User: What surface of the target does this minibinder cover? The target is a bacterial DUF2384 domain-containing protein.

Target sequence: MKKRDFKEALFQLLDISIEDMTFCEKMVFVEKLMIEYQRTNEDKRDTSMKGKKWTDEELKIILSDASSESNCLKYAKLFKRGYGSIEQIYRWSTTPITIMSDERKEDSFIIQIKKVSRELGLRG

Starting binder: STRVERLVSLVILFVRYTLPDDPERAARVVEEAEAIARDFEASGGTPEEERRAQRRLLRLIHSI

Predicted structure:
């Protein structure tokens, strides 16, 4: 299939009404679908760094940006990791240490995330 | 400083990934990152100057 033919078919599909969504709601929905499609197709991109330790500098790049699905996908692609790995970094950064179990308070990765968050001036 | 150097290396990686079709802009971003590192070295490398250099590098990364 040529790029032009694919575009025409996709735009015809995008013109179809979806429930009672406004145009803006539909565009947000479609954006979420594109993120979801990429999340479920991680085997089609480079994830060779999965399971390896993170540097403080890599965490600084991630944590100094907004925690969003779009950024989770962006940094997963940049750092060759899973989407869930980036999502977990954001989740640990925003989870107050006072509500964590004693086991999690001693986790070296969580300690690293909290250290980087403090260096950036973020609450933790 | 290894922290500033690591961030410069990450800028280089990031522009290759984000700007593969814009080599002129990629070169300009890398040059700016290297200038930030040189300014840090010239400042004597104090912890305060290190934090300033890191903030500049992070701002640069997020601007592309």
């Amino acid at each position: 299939m040529k790029k032009r033919d694919f575009k025409e078919a996709l735009f015809q599909l995008l013109d179809i009404s979806i429930e009672d969504m406004t145009f803006c709601e539909k565009m947000v929905f479609v954006e979420k679908l594109m993120i979801e499609y990429q999340r479920t197709n991680e085997d089609k991109r480079d994830t060779s760094m999965k399971g390896k330790k993170w540097t403080d500098e890599e965490l600084k790049i991630i944590l100094s940006d907004a925690s969003s699905e779009s950024n989770c996908l962006k940094y997963a692609k940049l750092f060759k990791r899973g989407y869930g790995s980036i999502e977990q970094i954001y989740r640990w950064s925003t989870t107050p240490i006072t509500i964590m179990s004693d086991e999690r308070k001693e986790d070296s990765f969580i300690i690293q995330i909290k250290k980087v968050s403090r260096e950036l001036g973020l609450r933790g | 400083s290894t922290r500033v150097e690591r961030l410069v290396s990450l800028v280089i990686l990031f522009v290759r990934y984000t700007l593969p079709d814009d080599p002129e802009r990629a070169a300009r971003v890398v040059e700016e990152a290297e200038a930030i590192a040189r300014d840090f070295e010239a400042s004597g490398g104090t912890p305060e100057e290190e934090r300033r250099a890191q903030r500049r590098l992070l701002r640069l990364i997020h601007s592309i």

Model: It covers a mostly helical surface where the target's hydrophobic Ile61 and Leu78 lie among charged residues, including Glu57, Glu58, Lys60 and Lys77. The binder meets it with its first and third helices. Every structure and every effect on binding described here is a computed prediction, not a measurement.

User: Does histidine in place of the binder's Arg6 hurt binding?

Model: Arg6, in the first helix, lies against target Glu57 and forms a salt bridge with it. Yes, the substitution badly hurts predicted binding, so the starting design remains the current lead. The mutant has no reliable bound arrangement. Histidine is shorter and mostly uncharged, and probably makes a poor partner for that carboxylate.

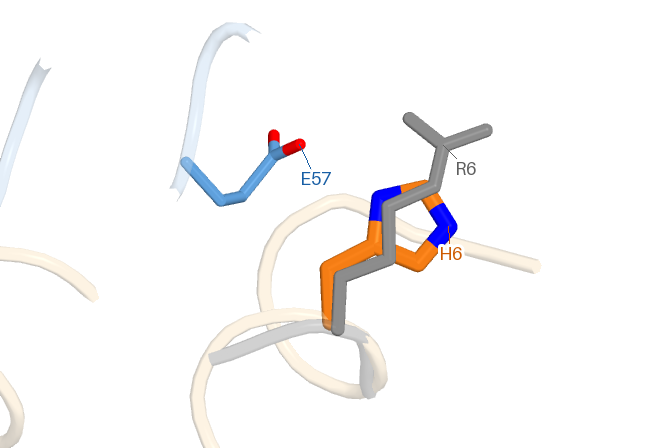
Histidine in place of Arg6 is overlaid on the earlier pose beside target Glu57, with the old side chain gray, the new one orange and target residues blue. In every panel, a dashed line is a polar contact in that particular model; the text counts only contacts that most of the models share.

User: Is glutamate in place of binder Tyr17 enhancing, neutral or detrimental?

Model: Tyr17, further along the first helix, rests on target Lys77 and Leu78. The substitution is predicted to enhance affinity, and this mutant becomes the current lead. Glu17 keeps only the Leu78 contact. A negative charge may suit this lysine-rich part of the target, although no salt bridge appears.

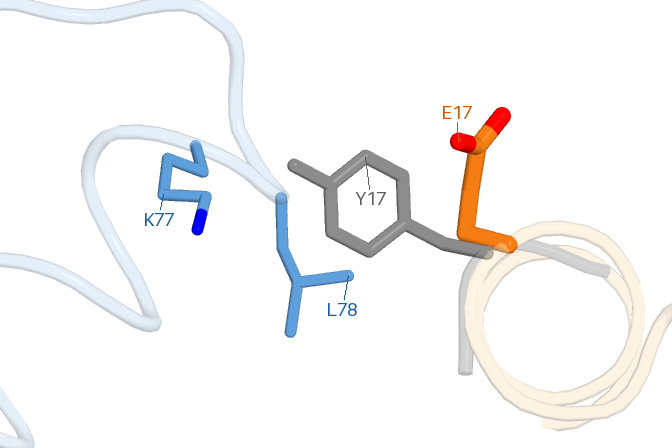
Glutamate in place of Tyr17 is shown with target Lys77 and Leu78.

User: How does methionine in place of binder Arg6 affect the bound state?

Model: Arg6 still pairs with target Glu57 in the current lead. The modelled bound state is strongly destabilised, so arginine stays. No dependable pose emerges. Methionine is long and flexible but has no side-chain hydrogen-bond donor, which suggests that Glu57 needs a polar partner here.

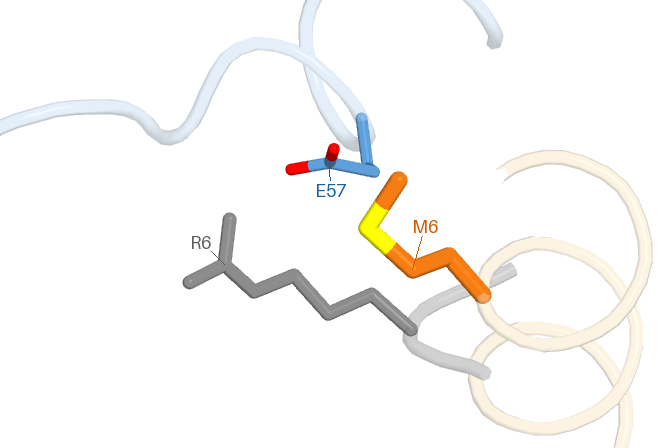
Methionine in place of Arg6 is shown beside target Glu57.

User: Does the binder lose or gain affinity with tyrosine in place of Arg3, asparagine in place of Arg6 and valine in place of Phe14?

Model: Both arginines contact target Glu57, while Phe14, on the same helix, nestles among target Ile61, Tyr75, Leu78 and Phe79. The mutant loses much of its predicted affinity and is set aside. It cannot be placed on the target with confidence. Two contact regions change together, so no single substitution can take the blame.

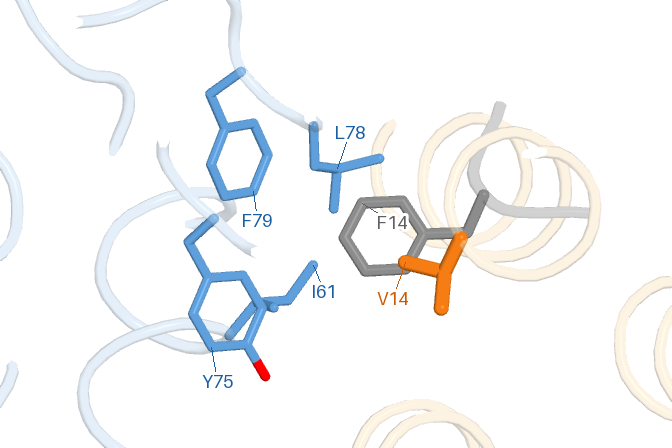
Valine in place of Phe14 is shown with target Ile61, Tyr75, Leu78 and Phe79.

User: Would skipping proline in place of binder Leu58 mean missing a better binder?

Model: Leu58, in the third helix, leans on target Lys60 and Ile61. No, predicted binding is about the same, and leucine stays. Pro58 keeps only the Ile61 contact, while the backbone of the binder's own Ile61 gains a hydrogen bond to target Lys74. Proline usually strains a helix, but gains and losses may cancel here.

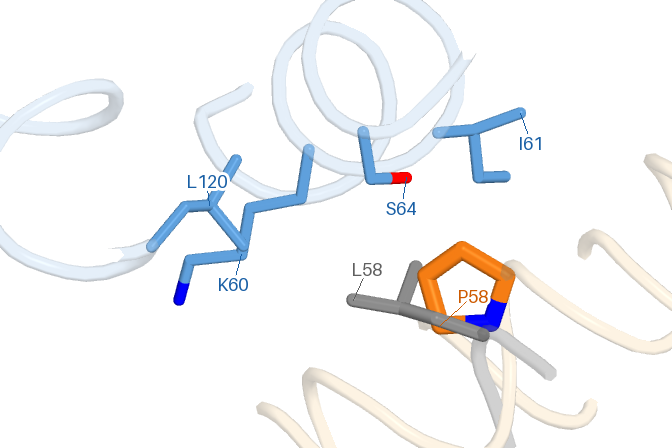
Proline in place of Leu58 is shown with target Lys60, Ile61, Ser64 and Leu120.

User: Does leucine in place of binder Ile64 hurt binding?

Model: Ile64 ends the chain in a loop, with no persistent target contact. No, the substitution helps predicted binding and joins the current lead. Leu64 only grazes target Lys74, which hardly explains the gain.

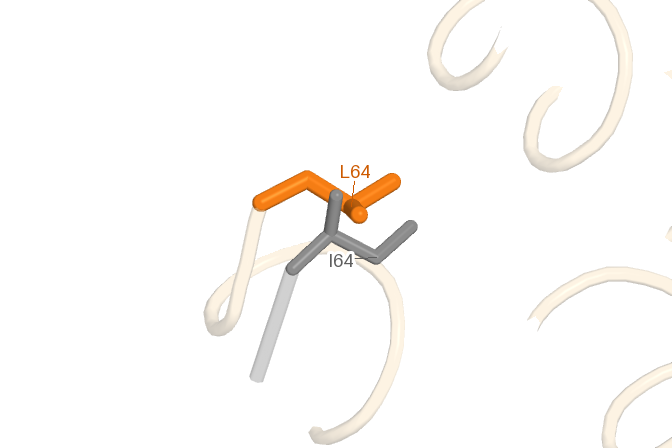
Leucine in place of Ile64 is shown, with no target residue near enough to draw.

User: How would you classify alanine in place of binder Val11: enhancing, neutral or detrimental?

Model: Val11 sits in the first helix and makes no lasting contact with the target. The computed effect is enhancing, so alanine is carried forward. Ala11 makes no lasting contact either, leaving the gain unexplained at the interface. Alanine's greater preference for helices is one possibility.

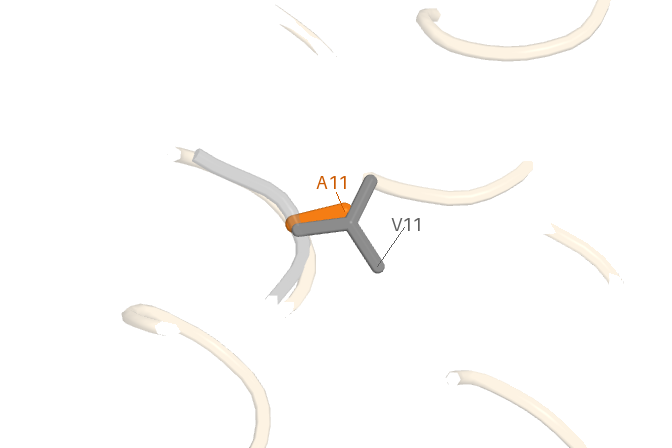
Alanine in place of Val11 is shown, with no target residue within drawing range.

User: What does leucine in place of binder Glu17 do to the bound state?

Model: Glu17 lies against target Leu78. The predicted bound state is greatly destabilised, and glutamate stays. The mutant has no trustworthy pose. Pairing two leucines sounds reasonable, but both tyrosine and glutamate support a modelled complex, so this position may need a polar tip.

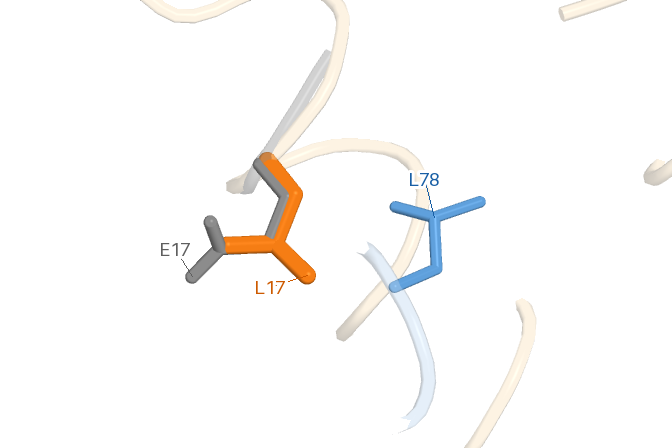
Leucine in place of Glu17 is shown beside target Leu78.

User: Is affinity lost or gained when the binder has asparagine in place of Ser9, glutamine in place of Phe14 and glutamate in place of Asp39?

Model: Phe14 contacts target Ile61, Leu78 and Phe79, whereas Ser9 in the first helix and Asp39 in the second have no regular target partner. Predicted affinity falls sharply, leaving the current lead unchanged. No convincing complex forms. Losing the aromatic ring is the likeliest cause, though this mutant does not isolate it.

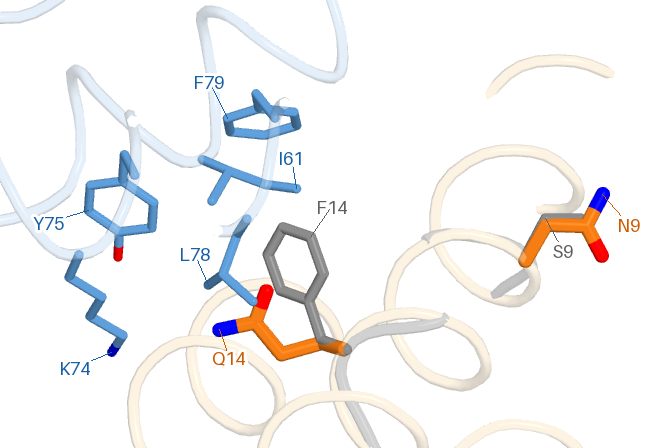
Glutamine in place of Phe14 and asparagine in place of Ser9 are overlaid on the earlier pose with target Ile61, Lys74, Tyr75, Leu78 and Phe79.

User: If I pass over tyrosine in place of binder Ile61, do I miss a better binder?

Model: This third-helix isoleucine presses against the target's Ile61. No, expected binding declines steeply, so isoleucine stays. The mutant's position on the target is uncertain. A large ring with a hydroxyl may fit poorly where two aliphatic side chains meet.

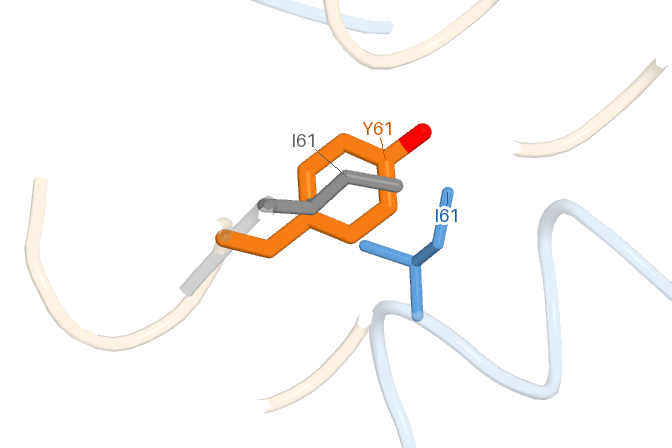
Tyrosine in place of binder Ile61 is shown with target Ile61.

User: Does glutamine in place of that same Ile61 hurt binding?

Model: The same isoleucine pair is involved. Yes, predicted binding suffers greatly, and the current lead stands. There is no reliable pose to inspect, but a polar amide is probably a poor match for the target's hydrocarbon side chain.

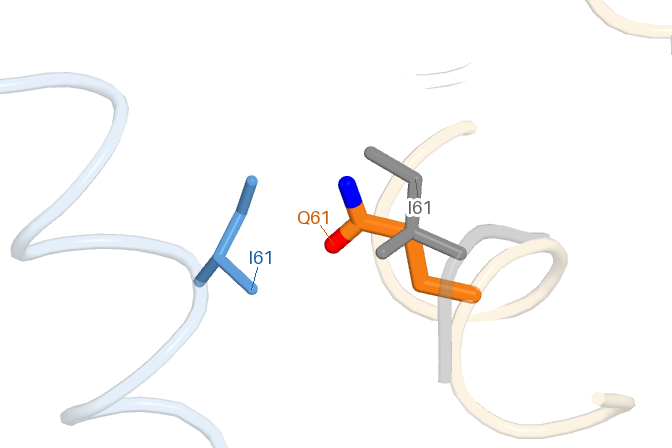
Glutamine in place of binder Ile61 is overlaid on the earlier pose beside target Ile61.

User: Classify a binder with serine in place of Arg3, asparagine in place of Arg6 and glutamine in place of Leu13. Is the combination enhancing, neutral or detrimental?

Model: In the current lead's first helix, Arg3 just brushes target Glu57, Arg6 forms the salt bridge with it, and Leu13 has no stable target contact. The combination is predicted to be enhancing, and all three substitutions are kept. Ser3 and Asn6 both hydrogen-bond to Glu57, with Asn6 also resting against it, and Gln13 hydrogen-bonds to the backbone of target Leu78.

These bonds together may outweigh the lost salt bridge, though none can be credited alone. Asn6 also appears in the poorly faring mutant with Tyr3 and Val14, so the accompanying residues evidently matter.

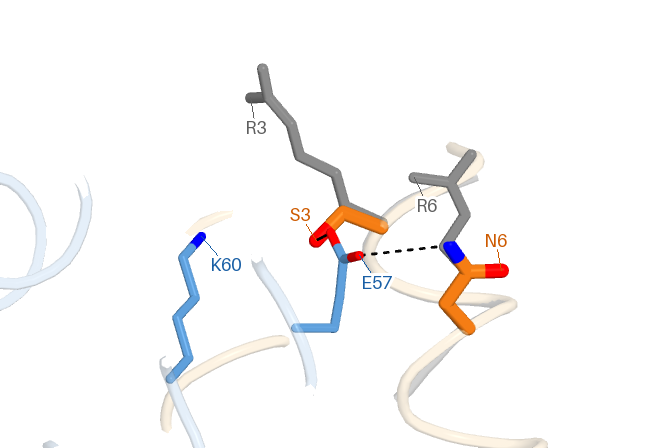
Serine in place of Arg3 and asparagine in place of Arg6 are shown with target Glu57 and Lys60.

User: How would you characterise the bound state with tyrosine in place of binder Ser3?

Model: Ser3 hydrogen-bonds to target Glu57. The computed bound state is strongly destabilised, so serine stays. Tyr3 lies against Glu57 without that bond. Both residues carry a hydroxyl, but the ring probably holds it too far out to serve the same purpose.

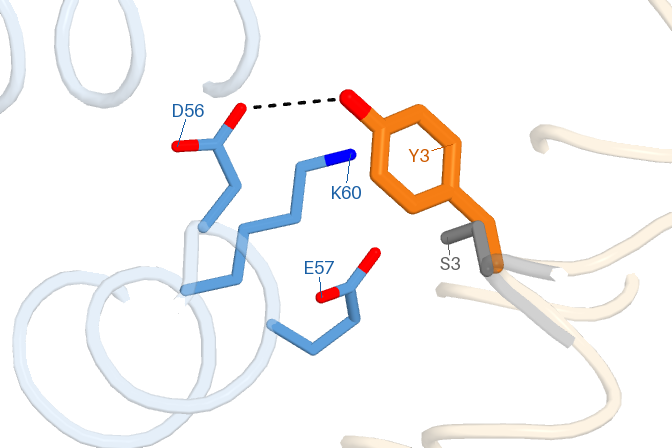
Tyrosine in place of Ser3 is shown with target Asp56, Glu57 and Lys60.

User: Does histidine in place of binder Phe14 lose or gain affinity?

Model: Phe14 spans target Ile61, Leu78 and Phe79. The predicted loss is large, and phenylalanine stays. His14 retains only Leu78, and the hydrogen bond from binder Asn6 to target Glu57 also disappears. The smaller, more polar ring seems to fill this hydrophobic patch poorly, perhaps unsettling the rest of the helix.

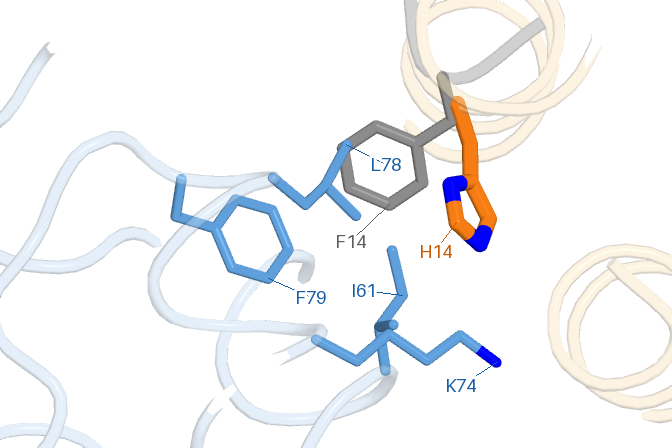
Histidine in place of Phe14 is shown with target Ile61, Lys74, Leu78 and Phe79.

User: Take a binder with leucine in place of Phe14, methionine in place of Leu58 and valine in place of His62. Would dropping it mean missing an improvement?

Model: Phe14 covers that same patch, and Leu58 meets target Lys60 and Ile61. His62, in the third helix, touches target Ser64 and Asp65 and hydrogen-bonds to Ser64 and the target's Ile61 backbone. No, predicted binding declines heavily, and the current lead stands.

Leu14 now touches target Lys74 and Leu78, Met58 only Lys60, and Val62 Asp65. The backbones of binder Ile61 and Val62 hydrogen-bond to Lys74. Binder Leu10 trades target Glu57 and Glu58 for Phe79, and binder Asn6 no longer rests on Glu57. This suggests a shift into a poorer fit, which cannot be pinned on one substitution.

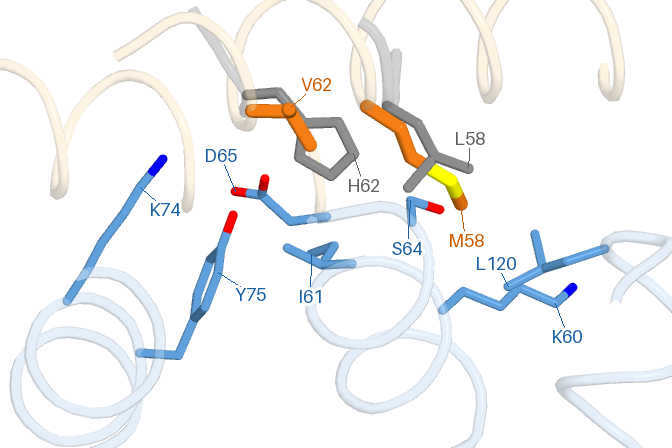
Valine in place of His62 and methionine in place of Leu58 are shown with target residues including Lys60, Ile61, Ser64, Asp65 and Lys74.

User: Does aspartate in place of binder Ser3 hurt binding?

Model: Ser3 supplies a hydrogen bond to target Glu57. Yes, modelled binding is far weaker, so serine stays. Asp3 brings its negative charge close to Glu57, probably turning an attraction into a repulsion.

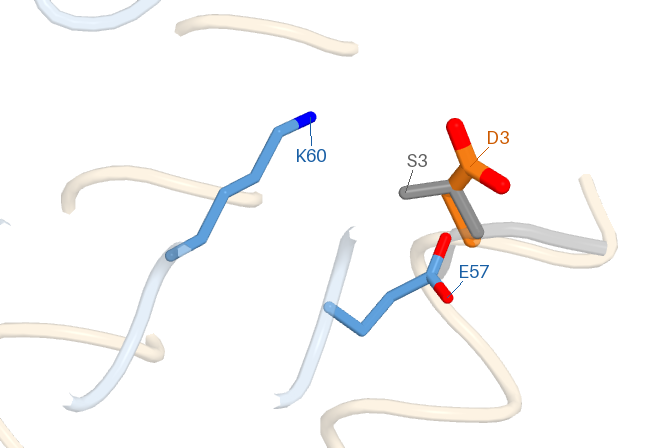
Aspartate in place of Ser3 is shown with target Glu57 and Lys60.

User: Is it enhancing, neutral or detrimental to give the binder glutamate in place of Ser3, histidine in place of Phe14 and glutamine in place of His62?

Model: Ser3 bonds to target Glu57, Phe14 fills the hydrophobic patch, and His62 bonds to target Ser64 and the Ile61 backbone. The predicted effect is severely detrimental, and none is kept. No clear binding mode emerges. His14 is unfavorable even alone and Glu3 may repel Glu57, while the contribution of Gln62 is unknown.

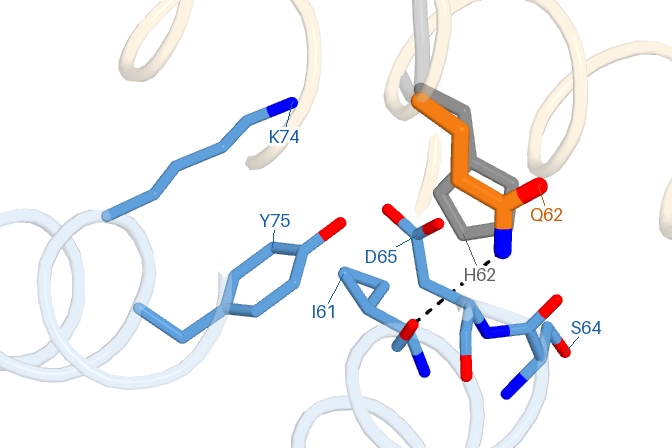
Glutamine in place of His62 is shown with target Ile61, Ser64, Asp65, Lys74 and Tyr75.

User: How does the bound state respond to phenylalanine in place of Leu10, glycine in place of Glu17 and valine in place of Ile61 in the binder?

Model: Leu10, in the first helix, lies across target Glu57, Glu58 and Ile61. Glu17 meets target Leu78, and binder Ile61 meets its namesake. The modelled bound state is greatly destabilised, so the current lead stands. The mutant cannot be reliably positioned. Crowding by phenylalanine, a helix loosened by glycine and valine's shorter reach could each contribute.

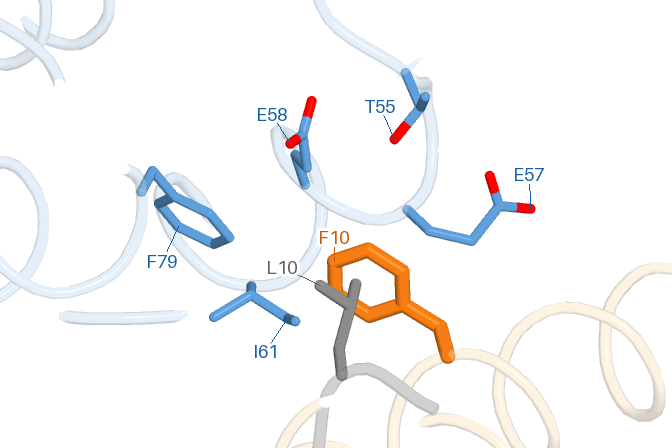
Phenylalanine in place of Leu10 is shown with target Thr55, Glu57, Glu58, Ile61 and Phe79.

User: Which design comes out best overall?

Model: The best is the current lead: STSVENLVSLAIQFVRETLPDDPERAARVVEEAEAIARDFEASGGTPEEERRAQRRLLRLIHSL

It carries Ser3, Asn6, Ala11, Gln13, Glu17 and Leu64. Its interface is confidently modelled, and it is predicted to bind far better than the starting design.

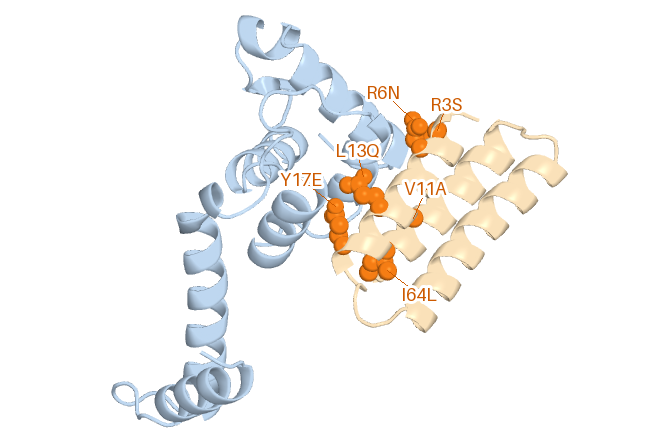
The whole final complex is shown with the target pale blue, the binder pale orange and side chains that differ from the start as orange spheres.

User: What does this target want from a binder?

Model: The predictions favor a hydrophobic core around target Ile61, supplied by binder Leu7, Leu10, Phe14, Leu58 and Ile61. Position 14 does best as phenylalanine, which also reaches target Leu78 and Phe79, and position 61 as isoleucine, while position 58 tolerates proline.

Around that core, they favor well-placed hydrogen bonds: binder Ser3 and Asn6 to target Glu57, Gln13 to the target's Leu78 backbone, and His62 to target Ser64 and the Ile61 backbone. The first three are favored as a set. Binder Glu17, Ala11 and Leu64 each help, for reasons the contacts leave unclear.

On the binder, the predictions argue against aspartate or tyrosine at position 3, histidine or methionine at 6, histidine at 14, leucine at 17, and tyrosine or glutamine at 61.